How does a binder grip a surface that mixes negative charge, exposed backbone and a few oily side chains? Polar groups here are already content with water, so whatever displaces that water must offer well-placed partners. The target is the RlpA-like protein double-psi beta-barrel domain-containing protein from Sphaerobolus stellatus.

Target sequence: MYITRSISLFVAALSVTSAKAAPPASPEPLERRIAPGGTATFYSPNGDVGACGTVQLDTNHVVALPTTQYANGAQCGRNITITDTSTGKTAVGTVADECLSCSSGSIDLSVSFFELFAPTNVGVFPVAWHFNAQ

Starting binder, a helical miniprotein of 63 residues: QRVNYSKAELIRLMEEAIRYAIGKYGTDVDPEELYEEFRRRYRVNSPMARKEFLRLFYRIIRA

Co-folded model of the target and the binder:
């Protein structure tokens, strides 16, 4: 499916604005907390610079936090403990990126890190996570 | 410098564009081509915009 370029039709996408209310600011202090009800997905960092300012390879175990929990970089470099709540599998990753499209409590993992929990054809798993102590 | 969007505005525009394209053309859309069309139309100049667009595309497809 290449080529075809009905580009002029794309204009109609402009007119709709979402009225979605912003969630409140970070609710809890920096101690350990569980973020129930979220999902984990995966992406390819692809050697691009993450929001924390460092290059991230697909082989790095990267966590991208939702904007509300990324806290403008305050969480960069923190280790977090991530659990797939459907299986109980648990592993530690490092905050190195921001996910602008993630709702609060949902996280995006580098592909190599996601694969510790589930094959990529699963696509998404229910997640609980918390910051590790510094 | 007429096209520096806030993070929230950028995500809203990207989501609208992606959902419109998927609804019109199906999930067979090439996300790289869709991003290039989006970038040109909205004159996006953010160095991280491509990554966020691809991330959002796959989150929508996989949802």
């Amino acid at each position: 499916m290449y080529i075809t370029r009905s580009i002029s039709l794309f204009v109609a996408a402009l007119s709709v604005t979402s009225a979605k209310a912003a969630p409140p600011a970070s609710p809890e202090p920096l101690e350990r907390r569980i973020a129930p009800g979220g999902t984990a997905t995966f992406y390819s960092p692809n050697g691009d610079v993450g929001a924390c300012g460092t290059v991230q390879l697909d082989t790095n175990h990267v966590v991208a936090l939702p904007t509300t929990q990324y806290a403008n970089g305050a969480q960069c470099g923190r280790n977090i403990t991530i659990t797939d709540t459907s299986t109980g599998k648990t592993a530690v990753g490092t905050v190195a990126d921001e996910c602008l499209s993630c709702s609060s409590g949902s996280i995006d993992l580098s592909v190599s890190f996601f694969e510790l929990f589930a094959p990529t054809n699963v696509g998404v798993f229910p997640v609980a996570w918390h910051f590790n102590a510094q | 410098q007429r096209v520096n969007y806030s993070k929230a505005e950028l995500i809203r525009l990207m989501e609208e564009a992606i959902r419109y394209a998927i609804g019109k053309y199906g999930t067979d859309v090439d996300p790289e081509e869709l991003y290039e069309e989006f970038r040109r139309r909205y004159r996006v100049n953010s160095p991280m915009a491509r990554k966020e667009f691809l991330r959002l595309f796959y989150r929508i497809i996989r949802a």

All structures and binding effects here are computed, and may be mistaken.

The binder's third helix supplies most starting contacts, with Lys7 and Ile11 reaching in from the first. Every trial mutates the best design so far.

## Trial 1

Would Ala17 to Trp, Tyr20 to Met, Arg41 to Val and Arg55 to Leu let the binder outcompete the starting design?

Result: No, it is predicted to lose heavily, with no reliable pose. Only Arg55 originally contacts the target, pairing with its Asp97 and Asp108. Leucine cannot balance those charges, though the other mutations might also disturb the fold.

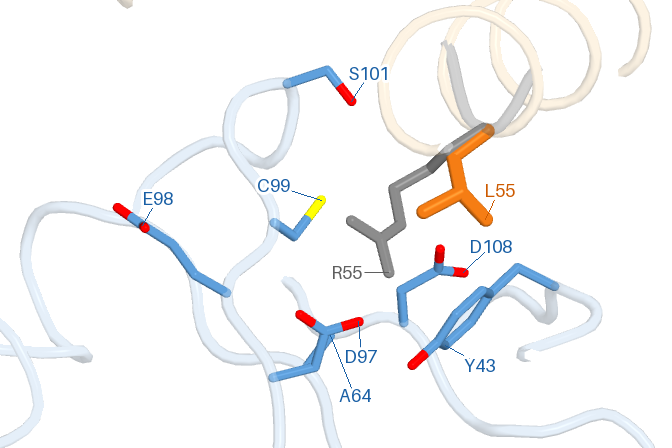
Arg55 to Leu overlaid on the earlier pose near target Asp97 and Asp108, with the old side chain gray, the new orange and target residues blue. The close-ups each come from a single predicted structure, whose polar contacts are dashed; the text counts only contacts that most of the models share.

## Trial 2

How does predicted affinity compare after Ile11 to Val and Met48 to Gln?

Result: It outperforms the starting design, and both mutations stay. In a shifted pose, Val11 keeps target Leu100 and adds Ser101. Gln48 trades methionine's packing on target Ala51 for a hydrogen bond to the Val49 backbone. Either could account for the gain.

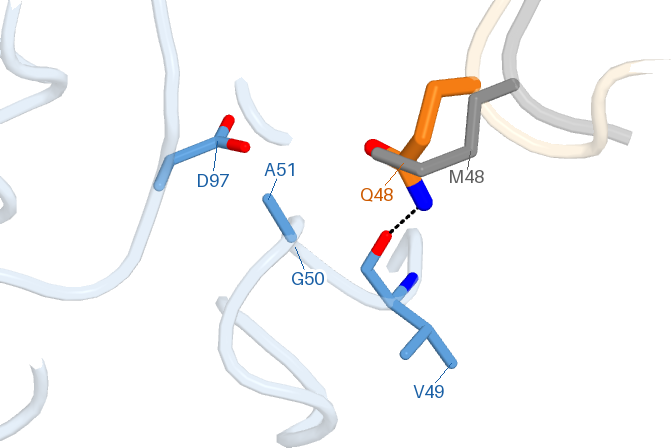
Met48 to Gln beside target Val49 and Ala51.

## Trial 3

Do Lys7 to Arg, Gln48 to Asp, Lys51 to Leu and Glu52 to Pro weaken binding?

Result: Yes, greatly in the prediction, which finds no dependable pose. Leucine cannot replace Lys51's salt bridge to target Asp97, and aspartate brings negative charge toward an acidic patch. Proline may distort the helix where Glu52 holds target Leu100.

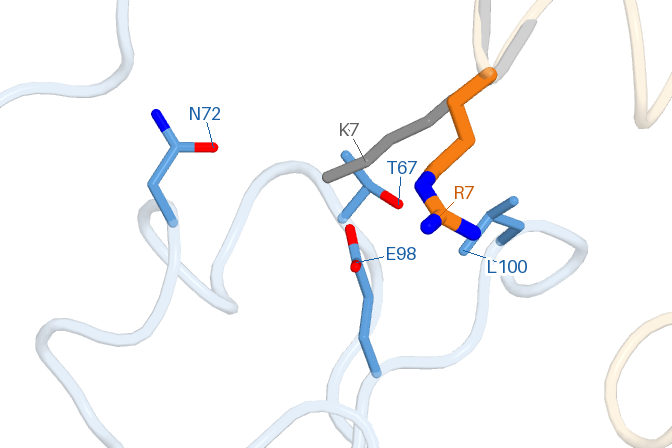
Lys7 to Arg overlaid on the earlier pose near target Glu98 and Leu100.

## Trial 4

What follows for binding from Val11 to Ile and Arg62 to Lys?

Result: Sharply reduced predicted binding, with an uncertain pose. Isoleucine was accommodated at the start, so suspicion falls on position 62. Arginine packs against target Phe42 and hydrogen-bonds to its backbone, which the shorter lysine may struggle to do.

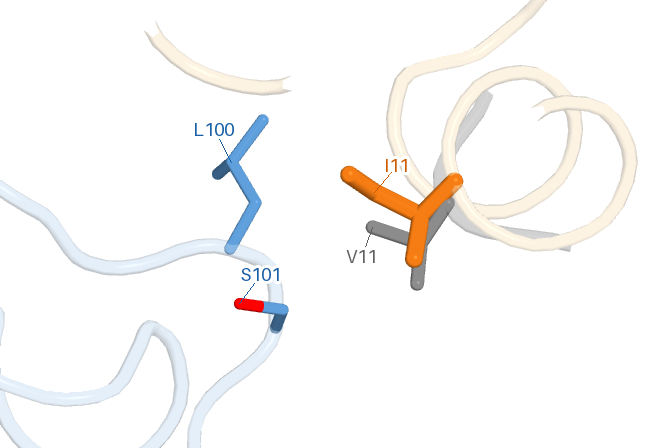
Val11 to Ile beside target Leu100 and Ser101.

## Trial 5

Would Lys51 to Arg with Leu56 to Ile be a gain or a loss?

Result: A predicted gain, and both carry forward. Arginine's broad, charged tip keeps the salt bridge to target Asp97 while also bonding to the Val49 backbone. Ile56 rests on target Ser101, as leucine did. The pose shifts, costing Gln48 its Val49 bond and Arg55 its hold on target Tyr43 and the Glu98 backbone.

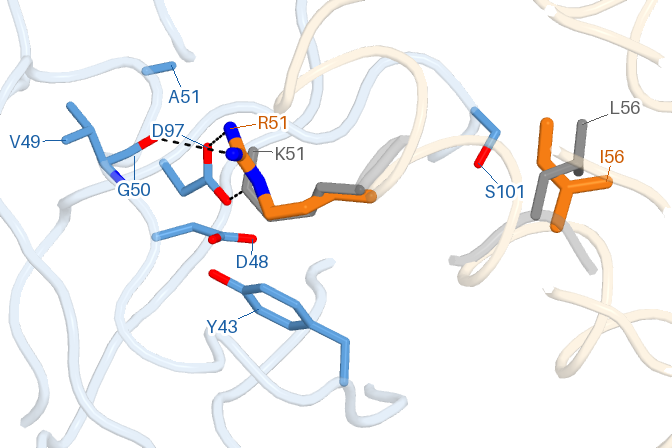
Lys51 to Arg and Leu56 to Ile with target Val49, Asp97 and Ser101.

## Trial 6

How should we classify Glu9 to Thr, Ile56 to Leu, Ile61 to Val and Arg62 to Lys together?

Result: Strongly affinity-reducing, as modelled, with no trustworthy pose. Positions 9 and 61 had no lasting target contacts, and Leu56 served earlier designs. Arg62's grip on target Phe42 is again the likeliest casualty.

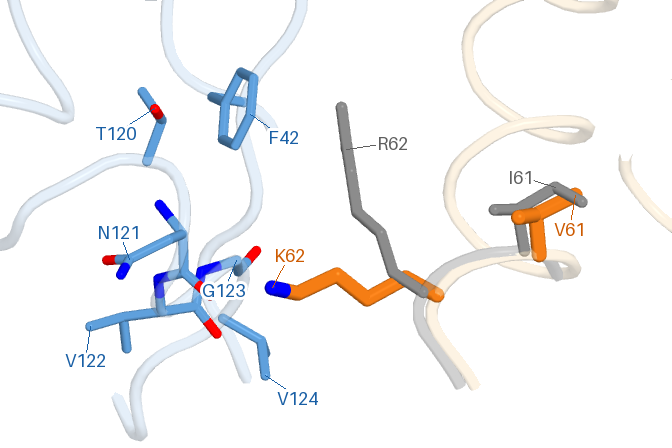
Arg62 to Lys and Ile61 to Val overlaid on the earlier pose near target Phe42.

## Trial 7

Would a binder with Arg59 to Met and Arg62 to Phe outcompete the best design so far?

Result: No, it is expected to lose. Met59 gives up a hydrogen bond to target Ser101 and only grazes Thr41, while Phe62 loses target Phe42. New contacts form as the pose shifts, but Arg55's salt bridge to target Asp97 breaks. These positions seem to need hydrogen-bond donors.

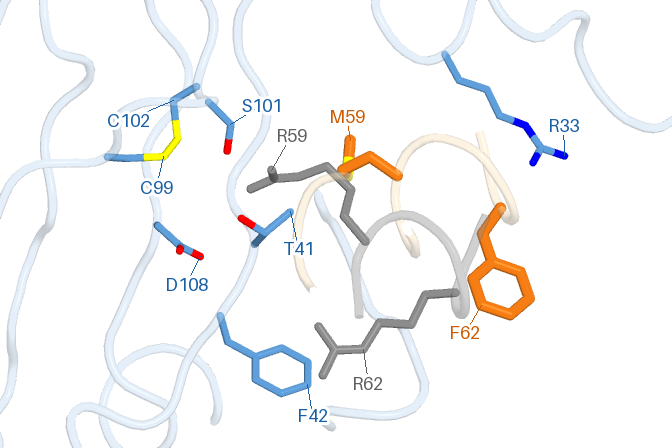
Arg59 to Met and Arg62 to Phe near target Thr41, Phe42 and Ser101.

## Trial 8

How does affinity compare after Lys7 to Met and Gln48 to Met?

Result: It is predicted to fall far short. Met7 forfeits a salt bridge to target Glu98 and scarcely reaches Leu100. Met48 packs against that leucine but drops glutamine's hydrogen bond, also to Glu98. Stripping away these polar partners probably explains the loss.

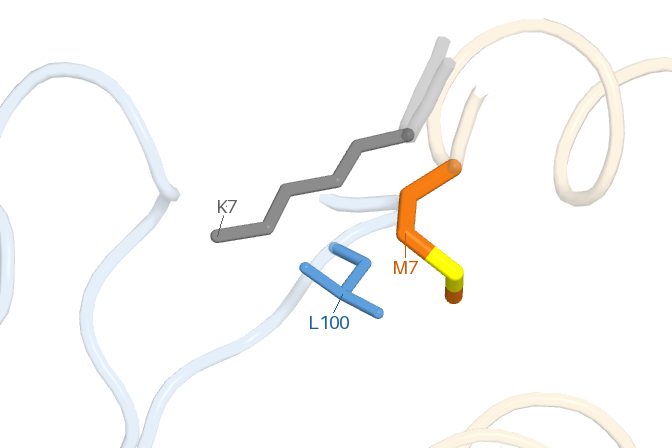
Lys7 to Met beside target Leu100, with the old binder overlaid on the new pose.

## Trial 9

Do Val11 to Trp and Arg59 to Thr make a weaker binder?

Result: Yes, far weaker by prediction, and the pose is unresolved. Tryptophan may crowd the space where valine meets target Leu100 and Ser101. Threonine is probably too short to inherit Arg59's bond to that serine.

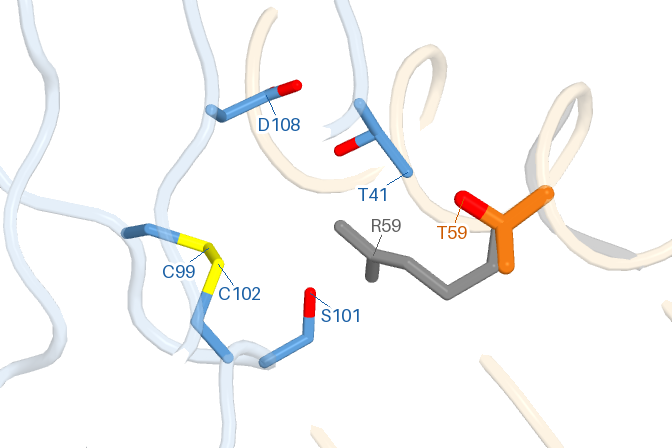
Arg59 to Thr overlaid on the earlier pose near target Ser101 and Asp108.

## Trial 10

What is the consequence of Ile56 to Val and Arg62 to Lys?

Result: Reduced predicted binding. Both shorter side chains apparently lack reach: Val56 only brushes target Ser101, and Lys62 skims target Phe42 and Gly123 without the backbone hydrogen bond. Arg55 also loses its salt bridge to target Asp97.

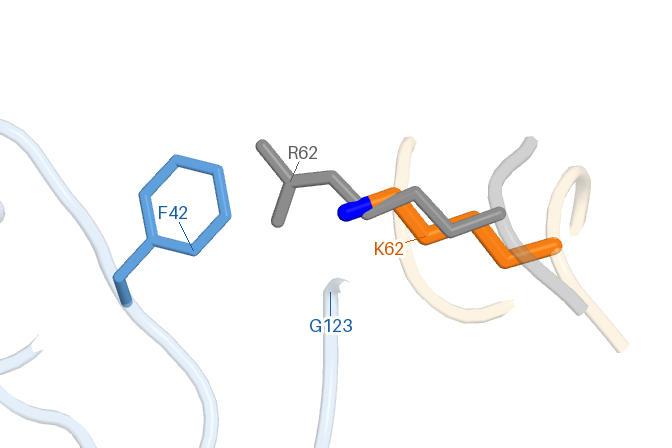
Arg62 to Lys beside target Phe42 and Gly123.

## Trial 11

Are Arg51 to His, Glu52 to Leu, Arg55 to Glu and Arg62 to Glu a gain or a loss?

Result: A large predicted loss, with no credible pose. The arginines engaging target Asp97, Asp108 and Phe42 are gone, and Glu55 probably repels the aspartates. Leucine cannot supply Glu52's hydrogen bonds to target Leu100 and Ser101.

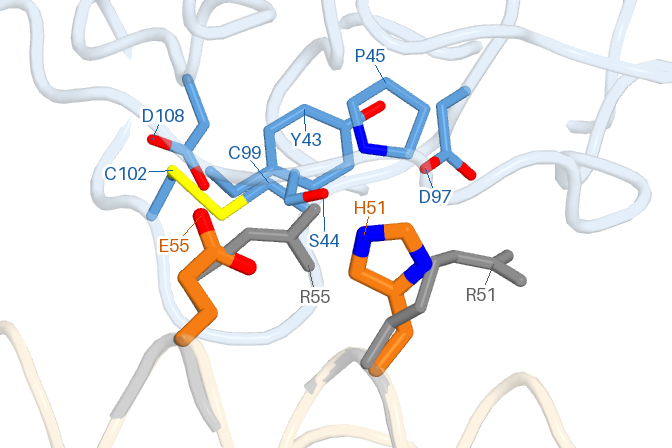
Arg55 to Glu and Arg51 to His overlaid on the earlier pose near target Asp97 and Asp108.

## Trial 12

Do Val3 to Ile and Leu54 to Ile count as enhancing, reducing or neutral?

Result: About neutral for predicted affinity, and neither is kept. Both are mild hydrophobic swaps without steady target contact before or after. The pose shifts and Gln48 gains packing on target Leu100, to no evident benefit.

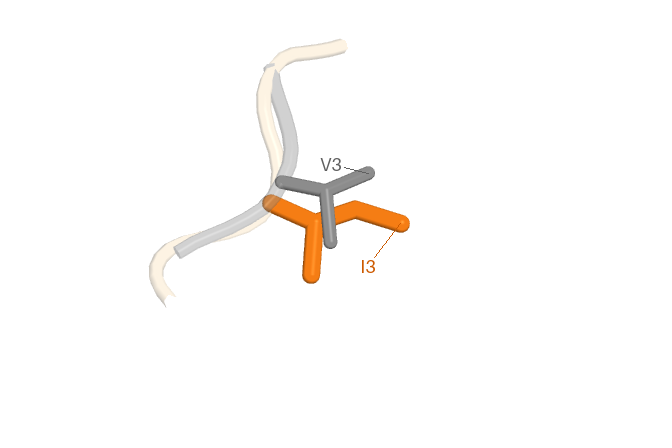
Val3 to Ile, with no target residue close enough to draw.

## Trial 13

Would Lys7 to Arg, Glu52 to Pro, Ile56 to Val and Arg59 to His outcompete the best design so far?

Result: No, the variant is expected to lose badly. In a different pose, Arg7 retains target Glu98 and Leu100 and adds Ala51. But positions 52, 56 and 59, which all held target Ser101, disengage, presumably outweighing that addition.

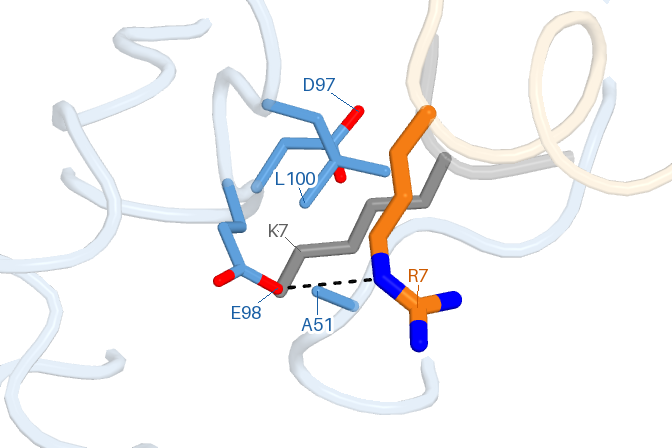
Lys7 to Arg near target Ala51, Glu98 and Leu100, with the old binder overlaid on the new pose.

## Trial 14

How does affinity compare with Glu52 to Lys and Arg59 to His?

Result: It falls far short in the model, which settles on no pose. Glu52 accepts hydrogen bonds from the target's Leu100 and Ser101 backbone, whereas lysine's tip only donates. Histidine may also fail to span Arg59's distance to that serine.

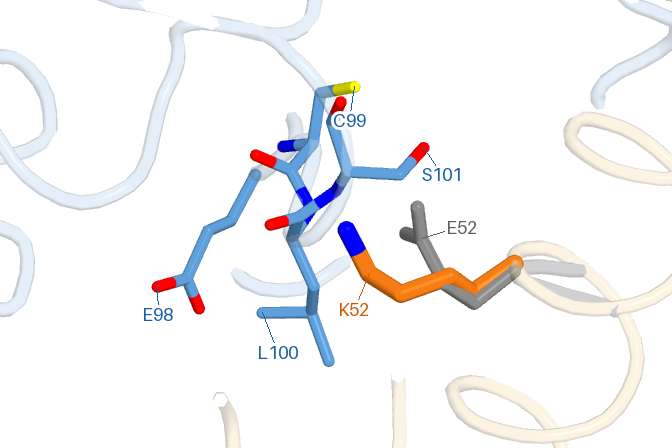
Glu52 to Lys overlaid on the earlier pose near target Leu100 and Ser101.

## Trial 15

Do Val11 to Asn and Arg59 to Trp weaken binding?

Result: Yes, predicted binding is much weaker and the pose doubtful. Asparagine is a poor match for target Leu100, which valine covers. Rigid tryptophan is unlikely to reproduce arginine's bond to target Ser101.

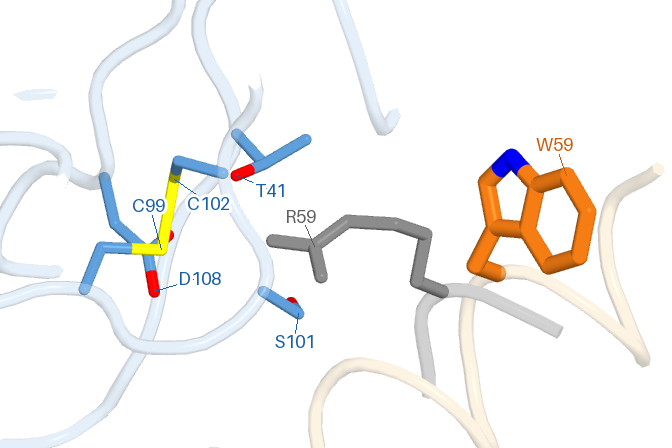
Arg59 to Trp near target Thr41, Ser101 and Asp108.

## Trial 16

What do Glu15 to Lys, Lys24 to Arg, Val29 to Ala and Arg51 to Lys mean for binding?

Result: Reduced binding is predicted. Only position 51 touches the target: lysine keeps Asp97 and packs on Tyr43, but loses the Val49 backbone. Arg55 lets go of target Asp97, though Arg59 gains Thr41. This fits a preference for Arg51 without isolating it.

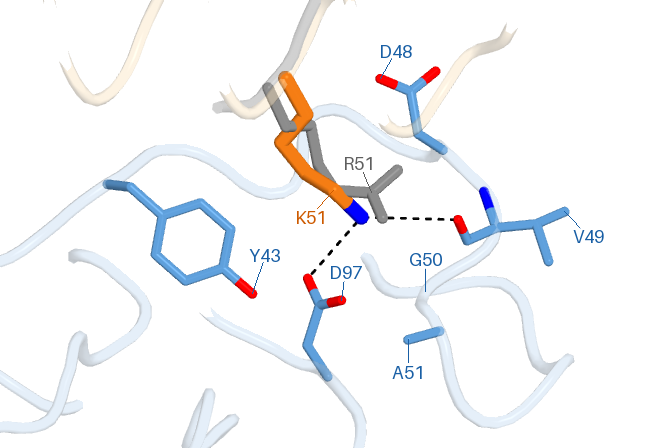
Arg51 to Lys beside target Tyr43, Val49 and Asp97.

## Trial 17

Would Arg51 to Tyr with Glu52 to Pro be a gain or a loss?

Result: A steep predicted loss, with no convincing pose. Tyrosine lacks arginine's charge for target Asp97. Proline removes the glutamate that bonds to target Leu100 and Ser101, and may bend the helix.

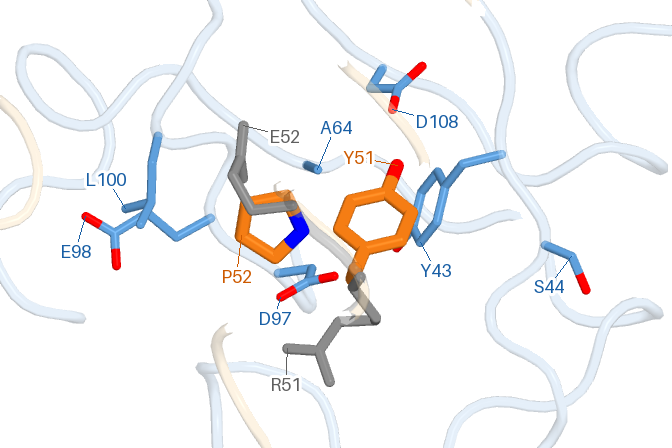
Glu52 to Pro and Arg51 to Tyr overlaid on the earlier pose near target Asp97 and Leu100.

## Trial 18

How should we classify Val11 to Gln with Arg51 to Gln?

Result: Strongly affinity-reducing in the prediction, with the pose undetermined. Gln51 can form hydrogen bonds but no salt bridge to target Asp97. Gln11 brings a polar tip to valine's contact with target Leu100. Either may be responsible.

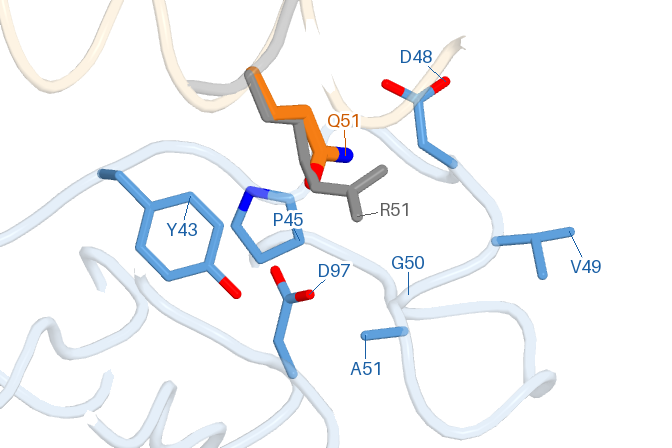
Arg51 to Gln overlaid on the earlier pose near target Val49 and Asp97.

## Trial 19

Would Asn45 to Asp, Leu54 to Met, Ile60 to Arg and Ile61 to Val outcompete the best design so far?

Result: Yes, they are predicted to, and all are kept. None holds the target before or after, so their own contacts explain nothing. Elsewhere, Arg59 gains a salt bridge to target Asp108 and Gln48 packs on Leu100. That packing brought no benefit in trial 12, making the salt bridge the likelier help.

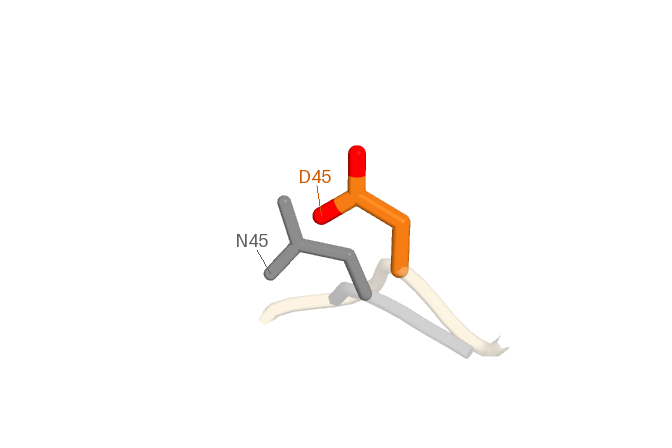
Asn45 to Asp, with no target residue close enough to draw.

## What the target wants

The best design combines trials 2, 5 and 19, and is predicted to bind far better than the start, with a confidently modelled interface.

Final sequence: QRVNYSKAELVRLMEEAIRYAIGKYGTDVDPEELYEEFRRRYRVDSPQARREFMRIFYRRVRA

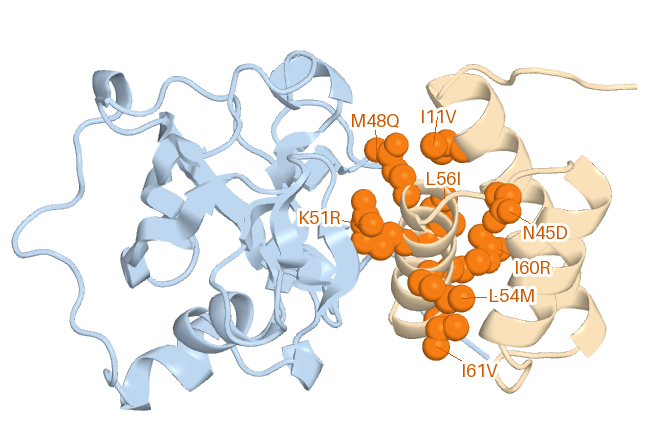
The final complex, with the target pale blue, the binder pale orange and side chains differing from the start as orange spheres.

Since mutations always came in groups, each preference is an inference. The predictions favor a row of arginines along the binder's third helix: Arg51 for target Asp97 and the Val49 backbone, Arg55 for Asp97 and Asp108, Arg59 for Ser101 and Asp108, and Arg62 for Phe42. Binder Lys7 and Gln48 give target Glu98 its polar partners.

At the target's Leu100 and Ser101 loop, they favor a hydrogen-bond acceptor, Glu52, flanked by the modest hydrophobic side chains of Val11 and Ile56. They disfavor shortening, neutralizing or reversing the arginines, putting proline or lysine at 52, and making position 11 very bulky or polar.